Target, a DUF2147 domain-containing protein from Paraburkholderia: MRRFALPFIATLYCATFSISSFAATSPEAIAGVWSCSGVDEHAGKFTEREVIRLVPGYHDAHSASFNATGTIAGDATYSGEGMVTDGIVVANFISTSDQTDHGILMGKIDPGTPIKMKGRYFETQQSKPNRGTETCTRTGD

Starting binder, a 67-residue minibinder: SRRSKRRELRELFEELSELAEELFELFEEYMSSKDPEERRALKREIERVYREFRRILREFRRVAKQM

Predicted complex (target, then binder):
Amino acid sequence: MRRFALPFIATLYCATFSISSFAATSPEAIAGVWSCSGVDEHAGKFTEREVIRLVPGYHDAHSASFNATGTIAGDATYSGEGMVTDGIVVANFISTSDQTDHGILMGKIDPGTPIKMKGRYFETQQSKPNRGTETCTRTGD
Amino acid sequence: SRRSKRRELRELFEELSELAEELFELFEEYMSSKDPEERRALKREIERVYREFRRILREFRRVAKQM
Repeated sequence: MRRFALPFIATLYCATFSISSFAATSPEAIAGVWSCSGVDEHAGKFTEREVIRLVPGYHDAHSASFNATGTIAGDATYSGEGMVTDGIVVANFISTSDQTDHGILMGKIDPGTPIKMKGRYFETQQSKPNRGTETCTRTGD
Repeated sequence: SRRSKRRELRELFEELSELAEELFELFEEYMSSKDPEERRALKREIERVYREFRRILREFRRVAKQM
């Protein structure tokens, strides 16, 4: 009967290799200031500043709940609410000046320094449907 | 019961993700349709699924608070 000679070495090597990638996707890291740029079917290229705050309450190692505010080109503002789980972001948003203007965003966190997010969205604007994409970089706390 | 609530939270998030994907698909159909009756029906369905998405999001928050 053959015995396994080196289980210790393989286990230690696997543990060290896996640790760093998991830590880069902590759900609490979504909180902070984000600088976004994107393409909107109606408006074309745009920039947006988003501030994301964690909702008070339980957060676990995989997910967090958040509220967001966004300012497009310093004028239009949006209010959002959402979740992030294992780097996947799902949120709804609504214009603060026109409550018939609302939509959904789905995004994926790209771990790194700085942390980034790439997302797609759609929205309605009083029967003027719209869609776009955005790429965001976390620039501050 | 924390193990059971973590399973519930995972299931709720999976449902949120599925509802969001459904909304994107309905929206694509709405954008490509030229039939006024079809467009009205798609818009009603989009709003229905959007309300369900918000309901599930609130349920997720409620369950998470109990942990």

All structures and effects on binding described here are computed, not measured.

## Variant 1: p.Lys43Asp

Lys43, in the binder's second helix, only grazes target Ser127. With aspartate here, predicted affinity decreases, and the starting design remains the running best. Asp43 is equally close to Ser127, but binder Glu28 loses its salt bridge to target Arg131, so the charge reversal may act indirectly.

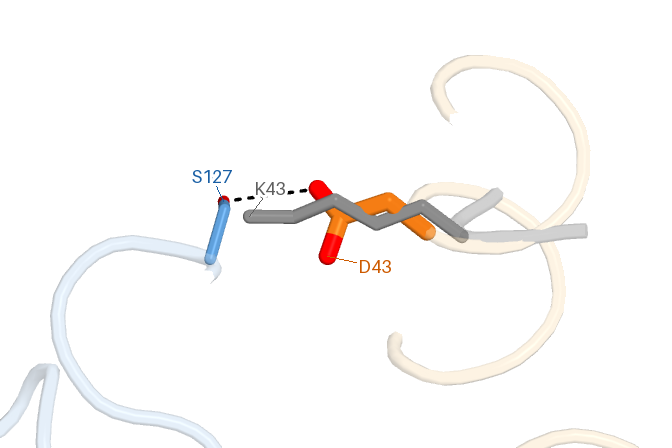
Binder p.Lys43Asp beside target Ser127, with the old side chain gray, the new one orange and target residues blue. In every panel, a dashed line is a polar contact in that particular model; the description keeps to bonds found in a majority of the models.

## Variant 2: p.Phe60Ser

Phe60, late in helix 2, rests against target Met83. Predicted affinity increases greatly, and this variant becomes the running best. Ser60 still contacts Met83, while binder Arg10 gains a salt bridge to target Asp86, Leu16 reaches target Val90, and Arg61 hydrogen-bonds to the target's Gly82 backbone. Removing the bulky ring may let both helices settle more favorably.

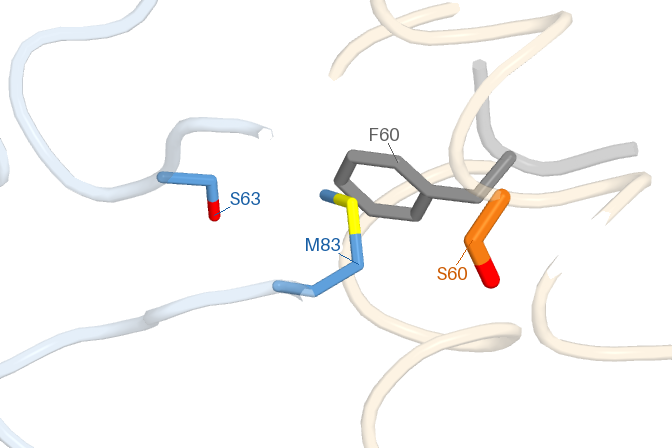
p.Phe60Ser with target Ser63 and Met83.

## Variant 3: p.Phe13Tyr + p.Phe24Tyr + p.Lys43Gln

In helix 1, Phe13 covers target Met83, Val84, Thr85, Ile88 and Val90, and Phe24 covers target Ile104, Met106 and Arg120 through Phe122. Lys43 has no persistent partner. Predicted binding is essentially unchanged, and the running best stays. The binder adopts a different pose, with Tyr13 on target Tyr58, Tyr24 on target Met106, Lys108 and Arg120, and Gln43 on target Phe122. The tie therefore says little about hydroxyl groups in the original pose.

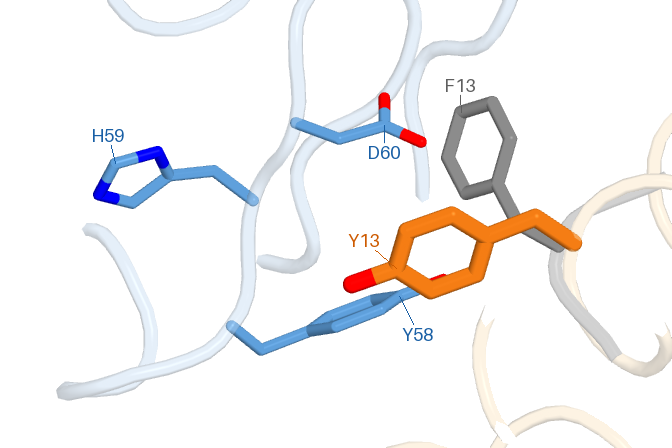
p.Phe13Tyr with target Tyr58, His59 and Asp60, the old binder laid onto the new pose.

## Variant 4: p.Lys43Asp

This substitution returns in the Ser60 background, where Lys43 makes no lasting target contact. The variant is predicted to bind far worse and is dropped. Asp43 finds no partner either, and binder Arg10 loses its salt bridge to target Asp86. Local contacts do not explain the penalty, though altered electrostatics or aspartate's low helix propensity could.

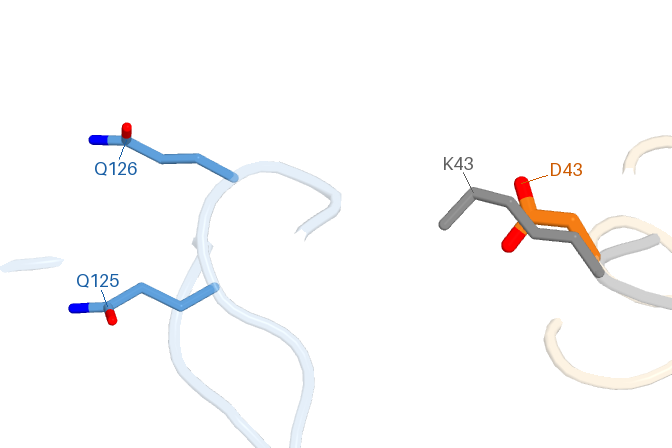
p.Lys43Asp near target Gln125 and Gln126.

## Variant 5: p.Leu23Met

Leu23 in helix 1 lies against hydrophobic target residues Ile104 and Phe122. Methionine is expected to hurt considerably, so leucine stays. Met23 contacts only Ile104, and binder Tyr50 loses its hydrogen bond to target Asn92. The flexible chain may disturb neighboring packing, but the contacts do not establish a cause.

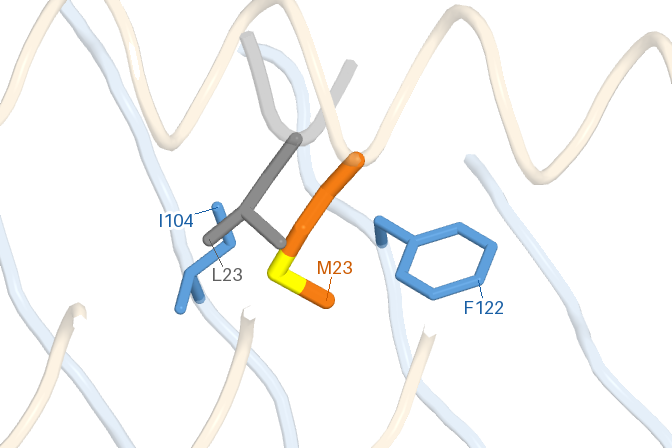
p.Leu23Met with target Ile104 and Phe122.

## Variant 6: p.Leu9Thr + p.Phe53Tyr + p.Leu57Tyr

Leu9 in helix 1 touches target Ser63. In helix 2, Phe53 spans target Val90, Ala91, Asn92 and Ile104, and Leu57 meets target Glu81 and Gly82. The combination ranks far worse and is discarded. Thr9 only brushes target Met83, while the tyrosines keep most of the old contacts without forming hydrogen bonds to the target. Buried hydroxyls could be costly, although no substitution is isolated.

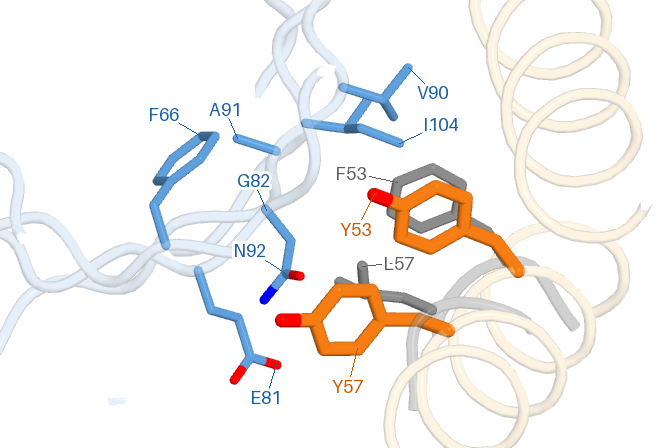
p.Phe53Tyr and p.Leu57Tyr with target Glu81, Gly82, Val90, Asn92 and Ile104.

## Variant 7: p.Phe13Met + p.Leu16Pro + p.Phe27Val

Along helix 1, Phe13 covers the target's Met83 to Val90 patch, Leu16 contacts target Met83 and Val90, and Phe27 meets target Phe122 and Pro129 through Arg131. Predicted binding is sharply reduced, and the running best stands. Met13 retains only Met83 and Thr85, Pro16 scarcely reaches Val90, and Val27 keeps Phe122 and Arg131. Thinner hydrophobic coverage and a helix-disrupting proline are both plausible causes.

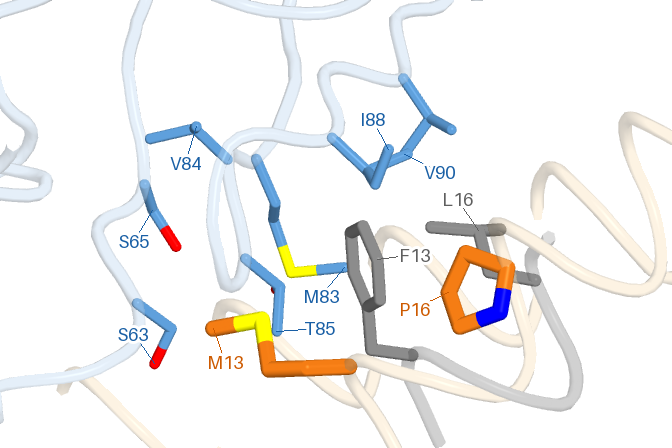
p.Phe13Met and p.Leu16Pro with target Met83, Thr85, Ile88 and Val90.

## Variant 8: p.Leu23Gly + p.Phe24Leu + p.Tyr50Ala

Leu23 and Phe24 share target Ile104 and Phe122, while Tyr50 in helix 2 hydrogen-bonds to target Asn92 and touches His102 and Ile104. Predicted affinity is about the same, and nothing is carried forward. Gly23 and Ala50 make only marginal contact, and Leu24 keeps target Arg120 through Phe122. New contacts, including binder Ile46 with target Phe122 and Ala20 with target Met106, may offset the losses.

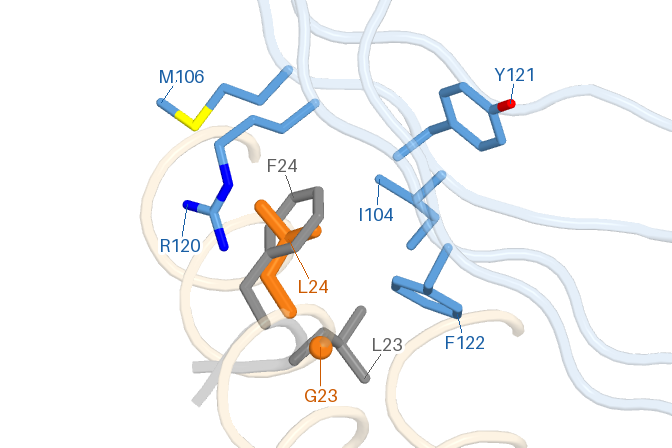
p.Phe24Leu and p.Leu23Gly with target Ile104, Met106, Arg120 and Phe122.

## Variant 9: p.Met31Pro

Met31, near the end of helix 1, leans on target Pro129 and Arg131. Predicted affinity decreases steeply, so methionine is retained. Pro31 leaves Pro129 and hardly reaches Arg131. Proline lacks both methionine's reach and a backbone NH, so it probably weakens this packing and distorts the helix end.

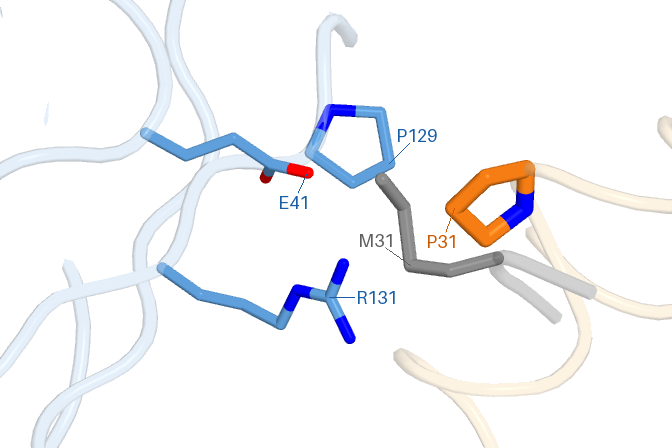
p.Met31Pro with target Glu41, Pro129 and Arg131.

## Variant 10: p.Arg2Met + p.Arg6Met + p.Phe27Tyr

In helix 1, Arg2 has no regular partner, Arg6 forms a salt bridge with target Asp60, and Phe27 lies between target Phe122 and the Pro129 to Arg131 stretch. Together the substitutions are expected to hurt markedly and are not kept. Met2 stays free, and Met6 touches Asp60 without charge pairing. Tyr27 keeps Phe122 but turns to target Glu123 and Thr124, hydrogen-bonding to the latter. Leaving the Pro129 region may contribute, as may the lost charges.

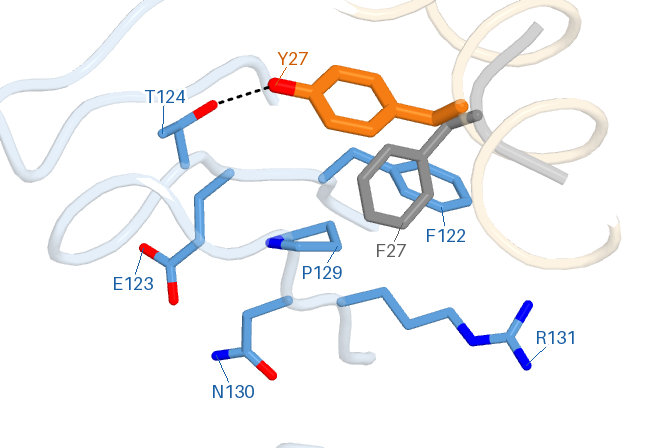
p.Phe27Tyr with target Phe122, Glu123, Thr124, Pro129 and Arg131.

## Variant 11: p.Arg10Tyr

Arg10 in helix 1 forms a salt bridge with target Asp86. Tyrosine leaves predicted binding about level, and the running best is kept. Tyr10 hydrogen-bonds to target His62 and lies against His62 and Thr85, apparently a fair exchange for the charge pair.

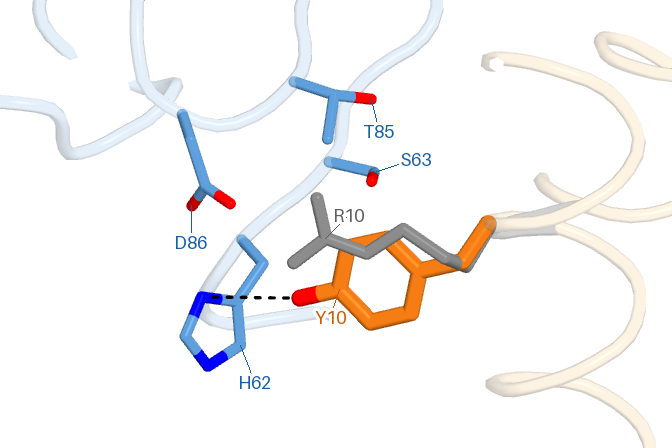
p.Arg10Tyr with target His62, Thr85 and Asp86.

## Variant 12: p.Ser17Asn

Ser17 in helix 1 sits at the fringe of target Val90 and Met106. The asparagine variant is predicted to bind much worse and is set aside. Asn17 makes faint contact with these residues and target Ile88, and binder Ser60 leaves target Met83. A larger polar group probably suits this hydrophobic surface poorly, since it gains no hydrogen bond there.

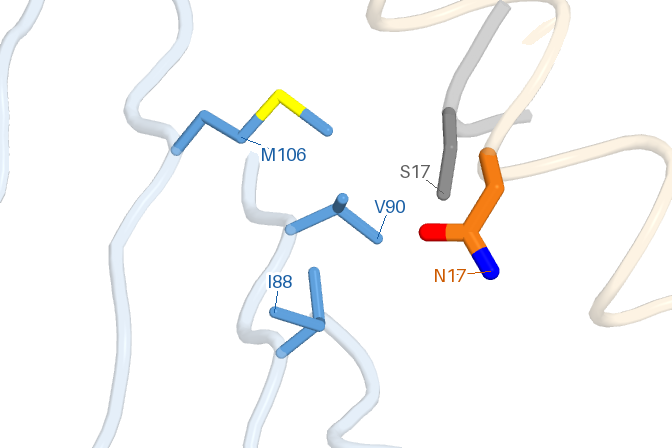
p.Ser17Asn with target Ile88, Val90 and Met106.

## Variant 13: p.Leu16Ile + p.Ser17Val + p.Ile46Leu

Leu16 contacts target Met83 and Val90, Ser17 skirts target Val90 and Met106, and Ile46 in helix 2 has no stable partner. Predicted binding is improved, and all three substitutions enter the running best. Ile16 keeps the same partners, Val17 lightly touches target Met83, Thr85, Ile88, Val90 and Met106, and Leu46 approaches target Phe122 and Thr124. Binder Ala20 gains Val90, while Arg6 and Arg10 lose their salt bridges. A better nonpolar match is a likely reason, but the credit cannot be divided.

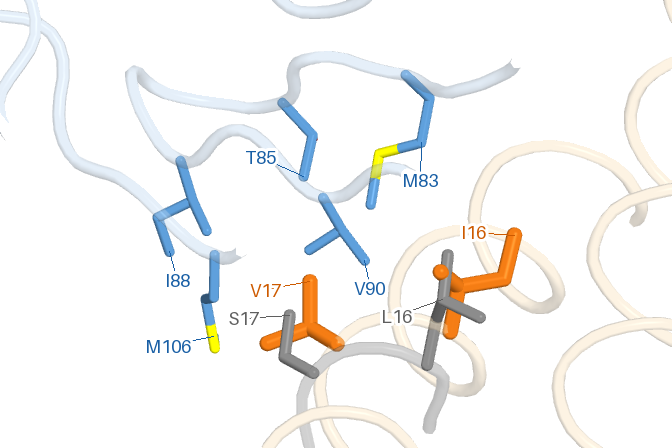
p.Leu16Ile and p.Ser17Val with target Met83, Thr85, Ile88, Val90 and Met106.

## Variant 14: p.Glu15Arg

Glu15 in helix 1 makes no sustained contact with the target. Predicted affinity holds steady, and the substitution is not adopted. Arg15 also lacks a partner, consistent with an exposed position that accepts either charge.

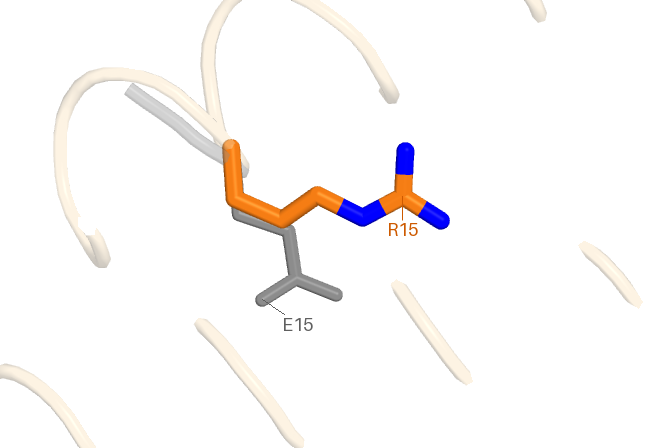
p.Glu15Arg, with no target residue close enough to draw.

## Variant 15: p.Ala20Tyr + p.Phe24Trp + p.Met31Tyr

On helix 1, Ala20 touches target Val90, Phe24 covers target Ile104, Met106 and Arg120 through Phe122, and Met31 meets target Pro129 and Arg131. This variant ranks much worse, leaving the running best in place. Tyr20 takes over Ile104 and Met106, Trp24 keeps only Arg120 and Phe122, and Tyr31 hydrogen-bonds to target Glu41 and the Pro129 backbone. Binder Phe13 and Ile16 both lose target Met83, suggesting that the combined bulk displaces the helix.

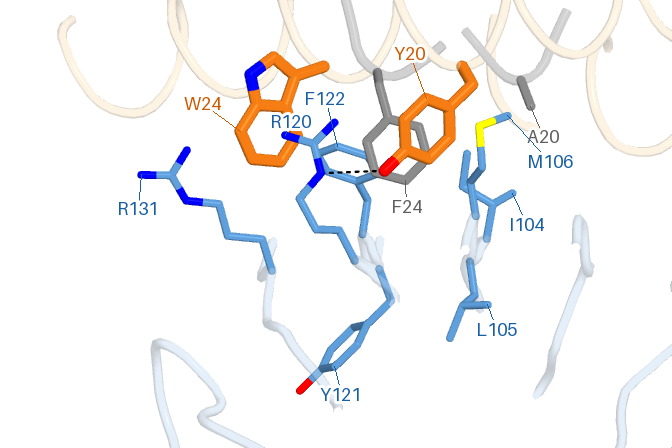
p.Phe24Trp and p.Ala20Tyr with target Ile104, Met106, Arg120 and Phe122.

## Variant 16: p.Arg6Ile + p.Arg61Asn + p.Met67Leu

Arg6 and the C-terminal Met67 both touch target Tyr58. Arg61 in helix 2 forms a salt bridge with target Glu81 and hydrogen-bonds to Asn67 and the Phe66 backbone. No clear change in binding is predicted, so the running best stays. Ile6 and Leu67 preserve the Tyr58 contacts, and Asn61 hydrogen-bonds to target Ser65 instead. The Glu81 salt bridge appears dispensable in this combination.

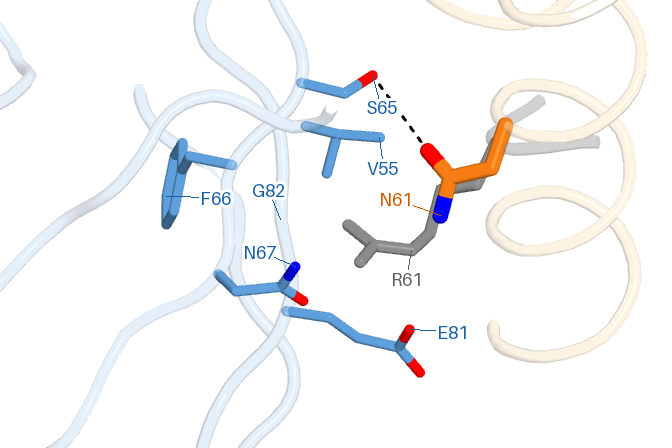
p.Arg61Asn with target Ser65, Phe66, Asn67 and Glu81.

## Variant 17: p.Phe53Val

Phe53 spreads across target Val90, Asn92 and Ile104. With valine, predicted binding is greatly reduced, and phenylalanine stays. Val53 reaches only Ile104, and binder Ile16 loses target Met83. With nothing else changed to compensate, the short, branched side chain probably leaves this patch underfilled.

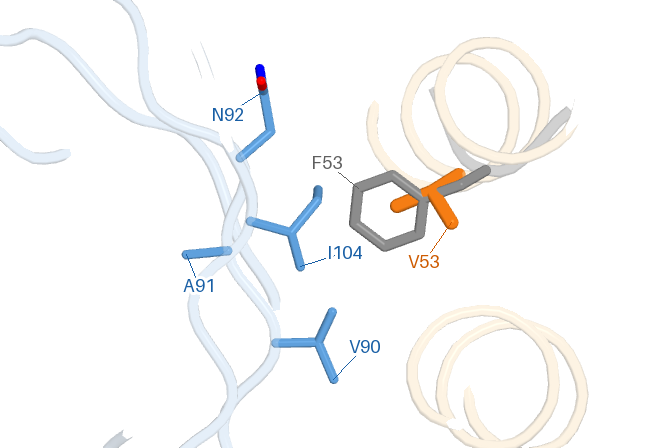
p.Phe53Val with target Val90, Ala91, Asn92 and Ile104.

## Variant 18: p.Phe24Leu + p.Arg61His + p.Ala64Val

Phe24 covers the target's Ile104 and Phe122 patch, Arg61 pairs with target Glu81, and Ala64 in helix 2 shares a backbone hydrogen bond with target Tyr58. The variant ranks about level with the running best and does not replace it. Leu24 keeps Met106 and Phe122 on the target, while His61 touches Val55 and Glu81 and hydrogen-bonds to the Gly82 backbone. Val64 retains its bond and adds packing with target Val55, Gly57 and Tyr58, which may balance the losses.

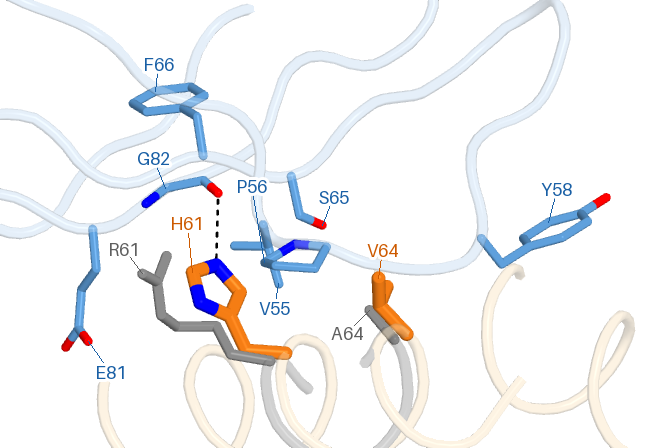
p.Arg61His and p.Ala64Val with target Val55, Tyr58, Glu81 and Gly82.

## Variant 19: p.Leu23Tyr + p.Phe53Gly + p.Arg61Lys

Leu23 contacts target Ile104 and Phe122, Phe53 covers target Val90, Asn92 and Ile104, and Arg61 engages target Phe66, Asn67 and Glu81. Predicted binding is roughly unchanged, and the running best stands. Tyr23 keeps both partners, Lys61 preserves the Glu81 and Asn67 interactions, and Gly53 loses contact with the target. Given the penalty for Val53, the tie is not readily explained, although Tyr23 or a restored salt bridge from binder Arg6 to target Asp60 might compensate.

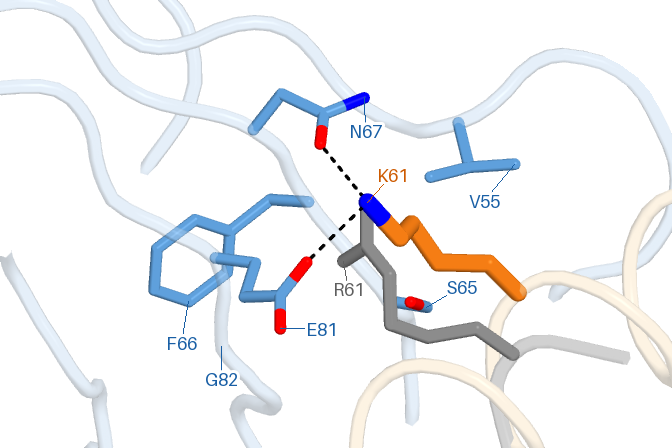
p.Arg61Lys with target Val55, Phe66, Asn67 and Glu81.

## Final design and target preferences

The overall best is variant 13, carrying p.Leu16Ile + p.Ser17Val + p.Ile46Leu + p.Phe60Ser. It is predicted to bind far better than the starting design, and its interface is modelled with confidence.

Final sequence: SRRSKRRELRELFEEIVELAEELFELFEEYMSSKDPEERRALKRELERVYREFRRILRESRRVAKQM

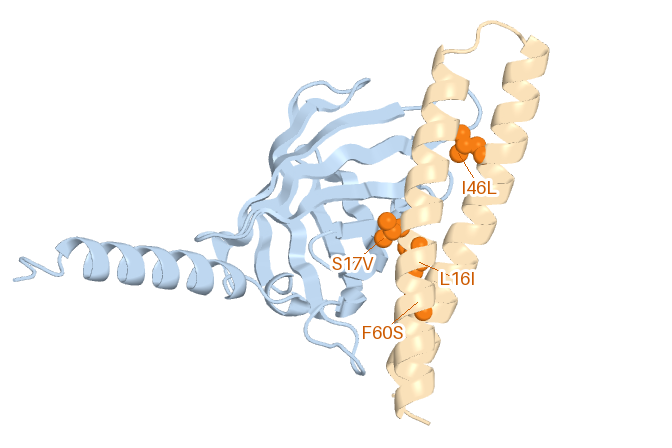
The final complex, with the target pale blue, the binder pale orange and side chains that differ from the start as orange spheres.

The predictions favor a largely nonpolar binder face across the target's strands. Binder Phe13, Ile16 and Ala20 cover target Met83 and Val90, with valine a plausible fit at 17. Binder Leu23, Phe24, Tyr50 and Phe53 surround target Ile104, and Phe27 and Met31 extend the interface to target Pro129 and Arg131. Phenylalanine at 13 and 27 and methionine at 31 are the safest choices. Positions 23, 24, 50 and 53 accept smaller residues in certain combinations, but Met23 or Val53 alone is strongly disfavored. At 60, small serine is much preferred to phenylalanine.

The polar edges appear more forgiving. Binder position 10 accepts tyrosine, 15 takes either charge, and 61 tolerates asparagine, histidine or lysine alongside other substitutions. Lysine is worth keeping at 43, where it hydrogen-bonds to the target's Gln126 backbone in the final model. The predictions argue against aspartate at 43, asparagine at 17, proline in helix 1, and simultaneous large aromatics at 20, 24 and 31.